Interviewer: The target is a phage associated protein from Neisseria.

Target sequence: MNILEKLRSNATSAKYQVFNPNGADYLFEGTLLYQHKSDDGKHVLVKVYESRKGKFVVEDKTCKPVKVHVTSDWLSIFGTIGYDEWAKNIYRELGIEEFQRI

Starting minibinder: SNMSQEELQRAAMVWMKVMYFVGKGNHEVAVKILRKYGSKEVIDAIPLEDLKRLLKVVKNDPELRKAIEDAIKKAEQ

Predicted complex (target, then binder):
């Protein structure tokens, strides 16, 4: 099984409601495939769901306001997840961290 | 593979970050991430289509190329 198939096999099917800052909330049956928490474990920063209808729902709480993105394409999710704490550590170790200059 | 849930989520992040930089044309960064964090278990679990793309990207690294080739063979069996 590939990574996506493994994530699916570990997920529990449930009914989800995801807040949408730009319109009606999303309501669907599906699975929570991926969840990233802060280093202290106290805050959920990113969630990725898959609906039974084959849509991916990405909830990015690292932004204010929260960003919610819906797509049919797993690989398009990456642009939403790009700067979580784990990724920043990788970028720093590899010398590819970019700073915002103000 | 016997990855824990935490290891699997980390593998998913490695896969997604590698493919992000492949898609942006920054192959040097993609290969650096894959070389540092792409264990055999992670590479074996990358989707077949993405493994084939990675093989076109990885140059002058016989060990990494062999790991990707071995993963492709496993996925095609």
């Amino acid at each position: 099984m590939n990574i996506l198939e493994k994530l699916r096999s570990n997920a529990t099917s449930a009914k989800y409601q995801v807040f949408n800052p730009n319109g009606a909330d999303y309501l669907f049956e599906g699975t929570l495939l991926y969840q990233h928490k802060s280093d202290d474990g106290k805050h959920v920063l990113v969630k990725v769901y898959e609906s039974r209808k084959g849509k991916f729902v990405v909830e990015d709480k690292t932004c204010k306001p929260v960003k919610v993105h819906v797509t049919s394409d797993w690989l398009s999710i990456f642009g939403t997840i790009g700067y979580d704490e784990w990724a920043k550590n990788i970028y720093r170790e590899l010398g590819i961290e970019e700073f915002q200059r103000i | 593979s016997n990855m824990s849930q935490e290891e699997l989520q980390r593998a998913a992040m490695v896969w997604m970050k590698v493919m992000y930089f492949v898609g942006k044309g920054n192959h040097e960064v993609a290969v650096k991430i894959l070389r540092k964090y792409g264990s055999k278990e992670v590479i074996d679990a990358i989707p077949l289509e993405d493994l084939k793309r990675l093989l076109k990207v990885v140059k002058n690294d016989p060990e990494l190329r062999k790991a990707i080739e071995d993963a492709i063979k496993k996925a095609e069996q």

Designer: Every structure and binding change here is a computational prediction, not an observation.

Interviewer: Round one is W15->Y, in the binder's first helix, where the tryptophan lies against target I3, L4, W74 and L75. Does the variant lose affinity?

Designer: No, predicted affinity is preserved, and the baseline stays. Tyrosine gives up target L4 and L75 but reaches F78 and hydrogen-bonds to W74, which may compensate.

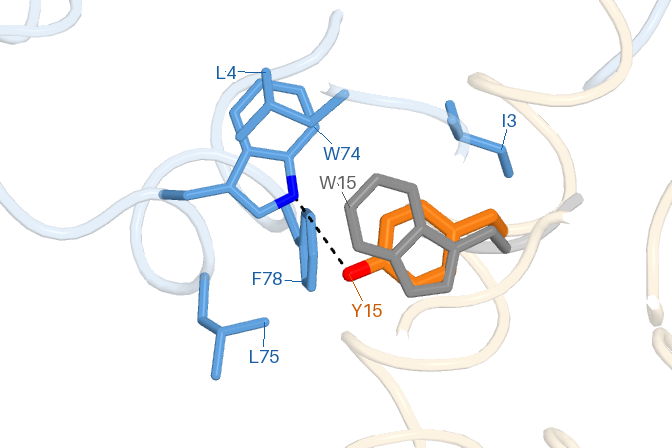
W15->Y beside target I3, L4, W74, L75 and F78, with the old side chain gray, the new one orange and target residues blue. The close-ups each come from a single predicted structure, whose polar contacts are dashed; the text goes by what most predictions agree on, which may be fewer bonds.

Interviewer: Is Y20->F, in the same helix, bad news for binding? The tyrosine rests on target F78.

Designer: Neither good nor bad in the model, so we keep tyrosine. Phenylalanine retains target F78 and adds G79; the hydroxyl seems unimportant in this pose.

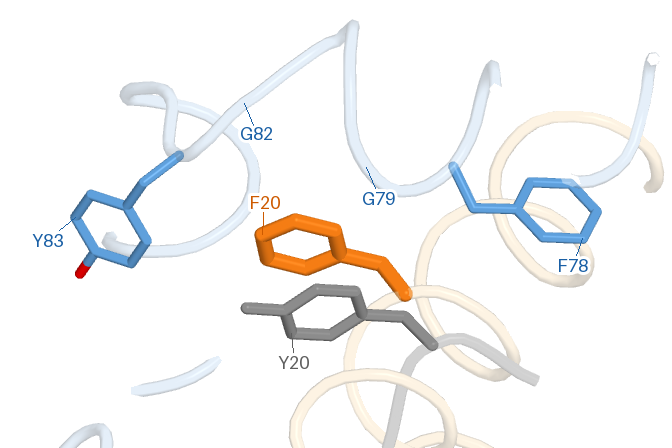
Y20->F near target F78 and G79.

Interviewer: Take S1->N, A45->E and I46->L together. Binder S1 grazes target K6, and I46 grazes N2 and I3. A45, in helix three, touches target I3 and shares a backbone hydrogen bond with it. Do these cost us anything?

Designer: Yes, predicted binding falls. The model finds no reliable placement for the variant. A charge beside hydrophobic target I3 could be unwelcome, but no swap can be singled out.

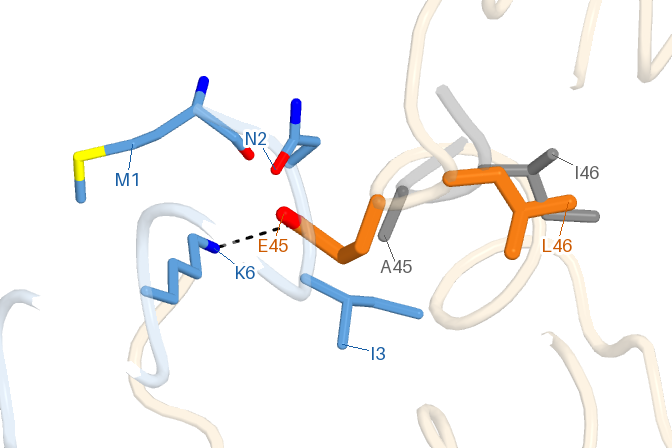
A45->E and I46->L by target M1, N2, I3 and K6.

Interviewer: Now M13->K, M16->F and G23->M, all in helix one. M13 contacts target Y34, I81 and W86, M16 contacts W74 and F78, and G23 touches nothing consistently. Is this likely to be harmful?

Designer: No, likely beneficial, and it becomes the baseline. The pose shifts: K13 meets target H36, F16 sits among Y34, V48, F78 and W86, and M23 reaches F78. Fuller coverage of the hydrophobic surface may explain it, though the credit belongs to the set.

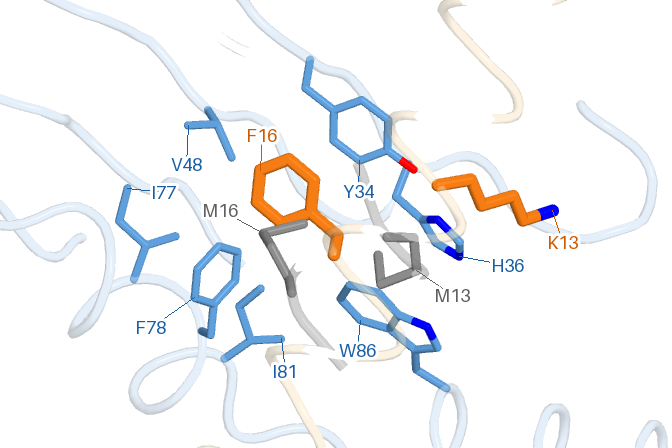
M16->F and M13->K among target Y34, H36, V48, F78 and W86.

Interviewer: Binder K17 now touches target W86 and I90 and forms a salt bridge with E93. Rank K17->S against the baseline: which binds more strongly?

Designer: Neither; the predictions look equivalent, and lysine stays. Serine only brushes target W86 and I90, so the salt bridge appears dispensable at this stage.

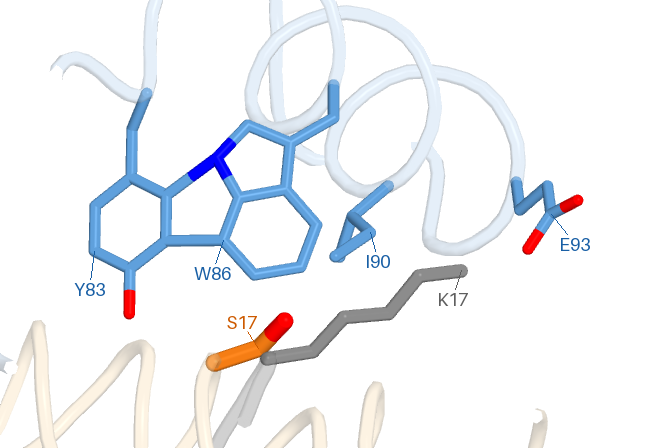
K17->S near target W86, I90 and E93.

Interviewer: Binder K13 leans on target H36. Does the K13->V variant lose affinity?

Designer: Yes, predicted affinity drops. Valine contacts target Y34 and W86 instead, while binder K17 loses I90 and F21 loses A87. A short, branched side chain may simply lack the reach to H36.

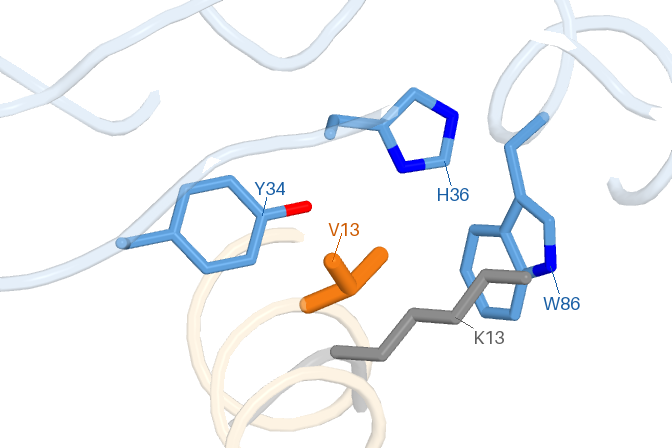
K13->V with target Y34, H36 and W86.

Interviewer: Next come L8->M, K36->Y and P47->E. Binder L8 nestles against target I3, K6 and L7. Binder K36, in helix two, touches L94 and hydrogen-bonds to the E93 backbone, and loop residue P47 touches N2. Bad news for binding?

Designer: Yes, very bad news in the prediction. No dependable complex emerges, so there are no new contacts to interpret, and this round cannot apportion blame.

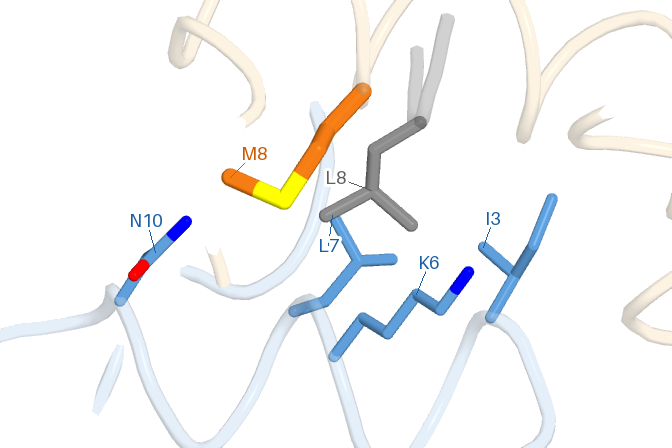
L8->M beside target I3, K6, L7 and N10.

Interviewer: Does F21->L cost us anything? That helix-one ring lies against target A87, I90 and Y91.

Designer: Yes, binding is predicted to weaken. Leucine makes no lasting contact, and binder N26 loses its hydrogen bond to target Y91. Being hydrophobic is apparently insufficient without the ring's size.

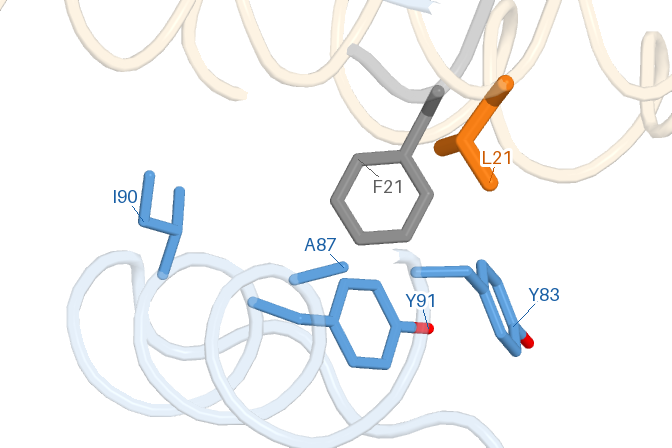
F21->L facing target Y83, A87, I90 and Y91.

Interviewer: Consider Y20->F on the present baseline, where the tyrosine only skims target F78, I81, Y83 and A87. Is it likely to be harmful?

Designer: No, likely beneficial, and we carry it forward. Phenylalanine settles against target I81, Y83 and W86. The earlier pose shift probably brought this position to a nonpolar patch where a hydroxyl fits poorly, which would explain why the swap was neutral before.

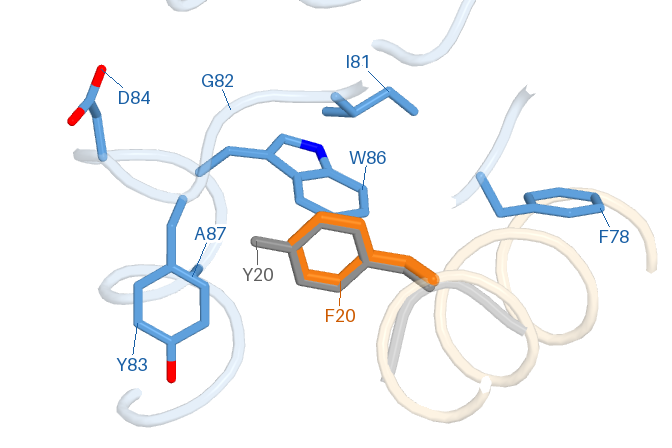
Y20->F among target F78, I81, Y83, W86 and A87.

Interviewer: Binder K32, in helix two, touches target I96. Which binds more strongly, K32->W or the baseline?

Designer: The baseline, by a wide predicted margin. Tryptophan contacts target I90, E93 and L94, but binder A11 loses I3 and F16 loses V48. Its bulk may lever the first helix out of position.

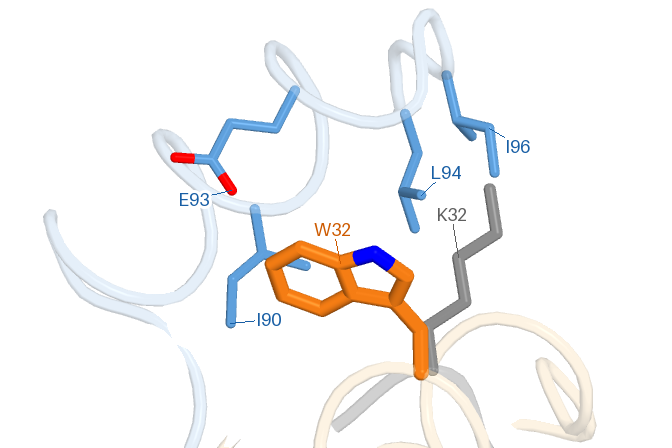
K32->W near target I90, E93, L94 and I96.

Interviewer: Binder D50, in helix four, sits against target W74. Does D50->I lose affinity?

Designer: Yes, the model expects a loss. Isoleucine just grazes target L75, and binder L8's contact and A45's backbone hydrogen bond with I3 disappear. The swap seems to unsettle the neighbouring grip.

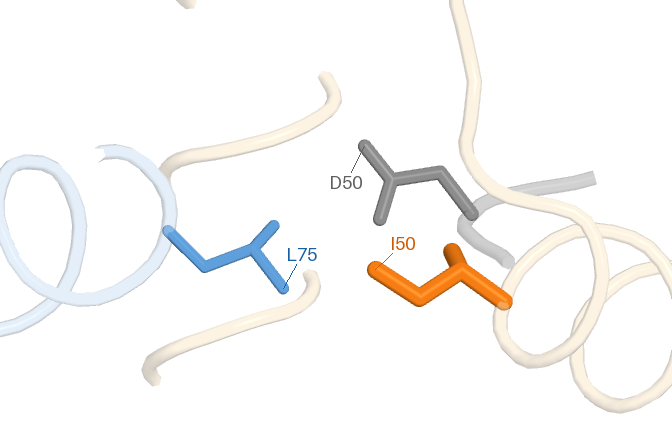
D50->I near target L75, with the old binder laid onto the new pose.

Interviewer: Is Y37->S bad news? That tyrosine in the binder's second helix rests on target L94.

Designer: No, the prediction is good news, and this is the new baseline. Serine has no persistent target contact, and binder M3 loses K6, so the contacts don't explain the gain.

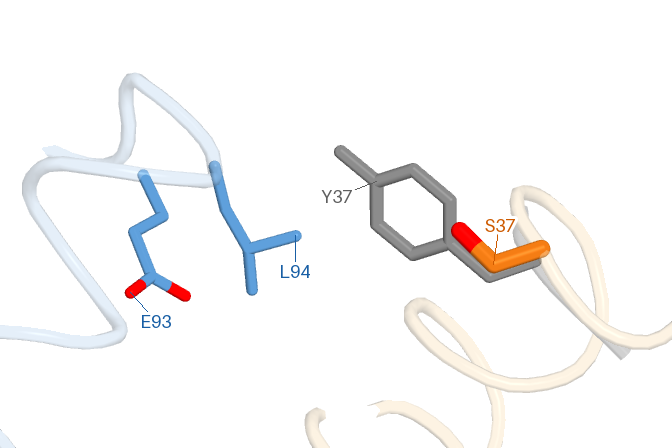
Y37->S beside target E93 and L94.

Interviewer: Binder F21 now spans target Y83, A87, I90 and Y91. Does F21->A cost us anything?

Designer: Yes, computed binding declines. Alanine doesn't engage the patch, and binder M23 loses target L75. As with leucine, the smaller side chain seems unable to bridge the gap.

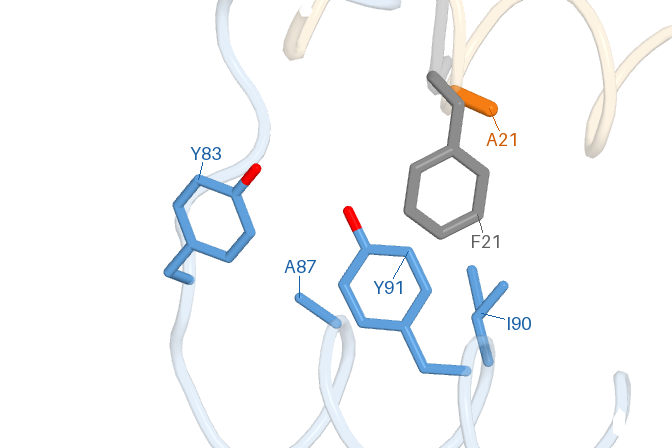
F21->A facing target Y83, A87, I90 and Y91.

Interviewer: Here binder K17 touches target H36 and I90 and still pairs with E93. Is K17->S likely to be harmful on this baseline?

Designer: Yes, likely harmful. Serine keeps only target I90. Binder K13 takes over the E93 salt bridge, abandoning D39 and the K37 backbone. The swap was neutral before K13 had those partners, so perhaps K17 now matters by leaving K13 free to hold them.

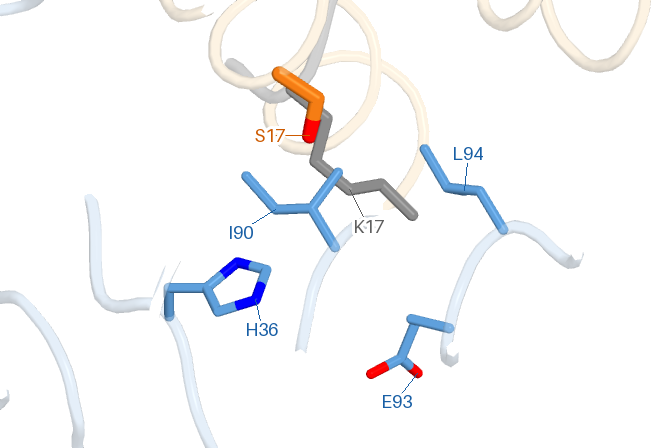
K17->S with target H36, I90, E93 and L94.

Interviewer: Binder W15 currently contacts target I3, L4 and W74. How does W15->Y rank against this baseline?

Designer: The baseline is predicted to bind far more strongly. Tyrosine keeps target I3 and L4 but misses W74, and binder L8 and A11 both lose I3. In round one tyrosine made up for its size with a hydrogen bond to W74; this pose apparently offers no such compensation.

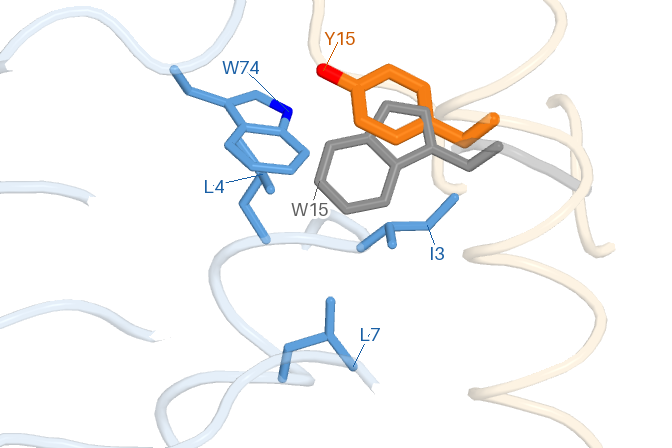
W15->Y beside target I3, L4, L7 and W74.

Interviewer: Now K13->R, F16->Y and K24->E. Binder K13 engages target H36, D39 and the K37 backbone. F16 is surrounded by target Y34, V48, W74, F78, I81 and W86. K24, in helix one, touches target Y83 and hydrogen-bonds to the backbone of F78, G79 and I81. Is affinity lost?

Designer: Yes, the predicted loss is large. Arginine keeps target H36 and D39 but not K37. Tyrosine gains H36 and a hydrogen bond to the I77 backbone, but loses V48 and W74. Glutamate, unable to donate hydrogen bonds to backbone carbonyls as lysine can, merely brushes G79. Any of these could contribute.

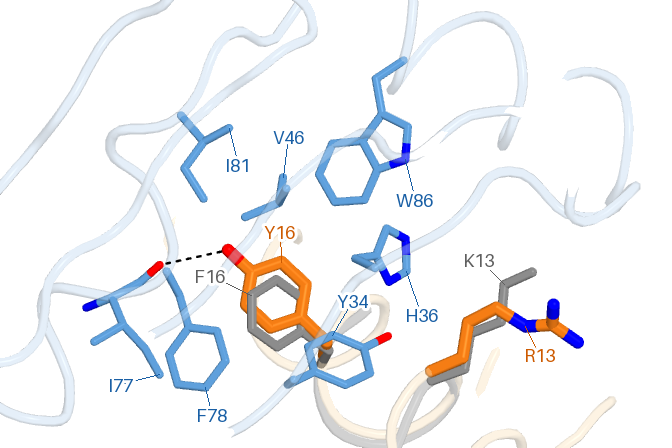
F16->Y and K13->R among target Y34, H36, I77, F78, I81 and W86.

Interviewer: What about Q5->K, L8->R and F16->Y? Binder Q5 hydrogen-bonds to target N10, L8 lies against I3, K6 and L7, and F16 fills that same hydrophobic pocket. Bad news?

Designer: Yes, very bad by prediction, and the model cannot place the binder with confidence. Added positive charge near target K6 or a hydroxyl in the pocket could be responsible, but neither is tested alone.

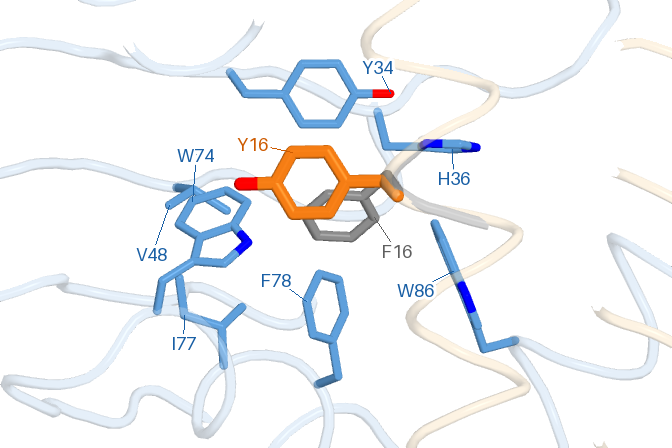
F16->Y near target Y34, V48, W74, F78 and W86, with the variant laid onto the earlier design's pose.

Interviewer: Take M3->Q, K13->N and F20->M. Binder M3, in the opening loop, grazes target K6. K13 holds target H36, K37 and D39, and F20 contacts F78, I81, Y83 and W86. Do these cost us anything?

Designer: Yes, modelled binding weakens. Glutamine finds no regular partner, asparagine skims target Y34, H36 and K37 without the salt bridge, and methionine keeps only Y83 and W86. Lost charge and lost ring surface are both plausible causes.

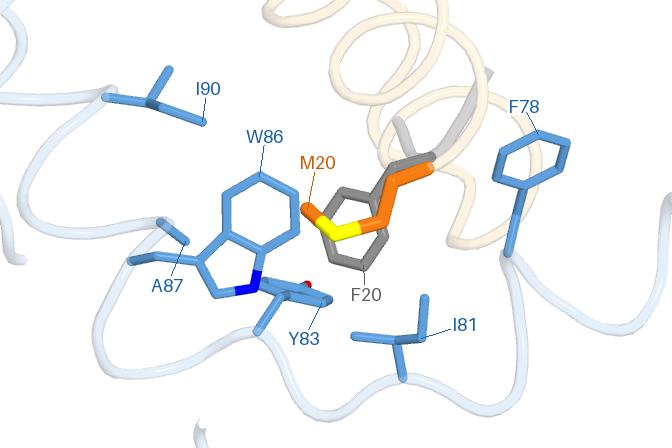
F20->M among target F78, I81, Y83 and W86.

Interviewer: Binder P47 touches target N2. Is P47->E alone likely to be harmful?

Designer: Yes, likely very harmful. Glutamate lies against target L75 instead, binder L8 and A11 lose I3, and F16 loses W74. Proline's rigidity may hold this loop in a shape that seats the binder. This swap could also account for round seven, though that doesn't clear its companions.

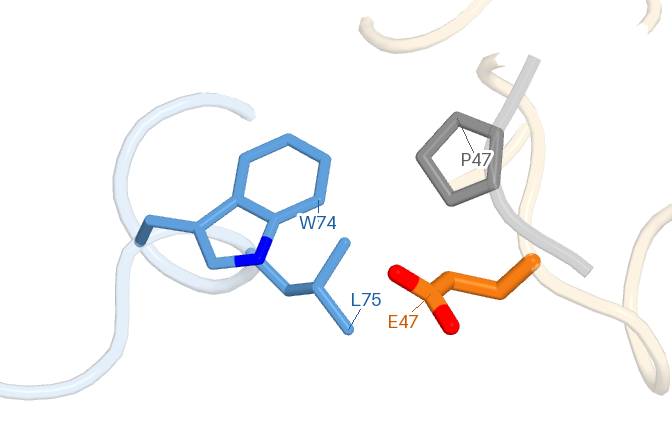
P47->E near target W74 and L75, with the old binder laid onto the new pose.

Interviewer: Which design comes out best overall?

Designer: The one carrying M13->K, M16->F, G23->M, Y20->F and Y37->S. It is predicted to bind far better than the start, with a confidently modelled interface.

Final sequence: SNMSQEELQRAAKVWFKVMFFVMKGNHEVAVKILRKSGSKEVIDAIPLEDLKRLLKVVKNDPELRKAIEDAIKKAEQ

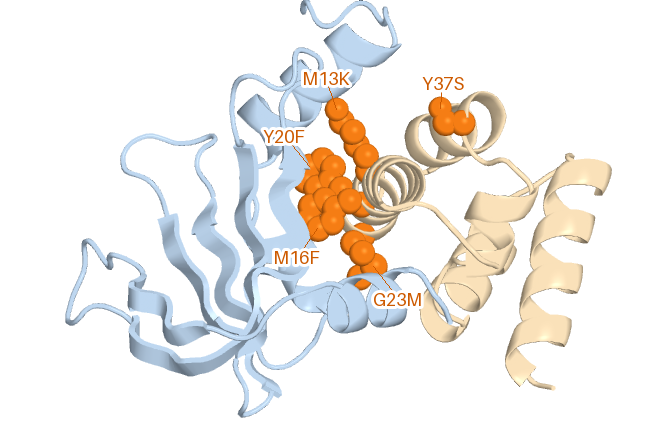
The whole final complex, with the target pale blue, the binder pale orange and side chains that differ from the start as orange spheres.

Interviewer: So what does this target want from a binder?

Designer: The predictions favor a first helix that lays large aromatic side chains along its hydrophobic face: binder W15 against target I3, L4 and W74, F16 in the pocket around Y34, F78 and W86, F20 against I81 and Y83, and F21 across A87, I90 and Y91. Binder M23 extends the cover to target L75 and F78. Positions 15, 20 and 21 have support from single swaps, while 16 and 23 change only in groups.

At the edges, they favor lysines: binder K13 for target H36 and D39, K17 for E93 and, less certainly, K24 for the backbone around G79. Binder L8, A11, A45 and P47 hold the target's N-terminal end, and several of the largest predicted losses involve slipping off I3.

The predictions argue against shrinking binder W15 or F21, putting tryptophan at 32, glutamate at 47 or isoleucine at 50, and they prefer serine to tyrosine at 37. Extra contacts at one position need not improve the whole, and a swap that looks neutral deserves another look once the pose changes.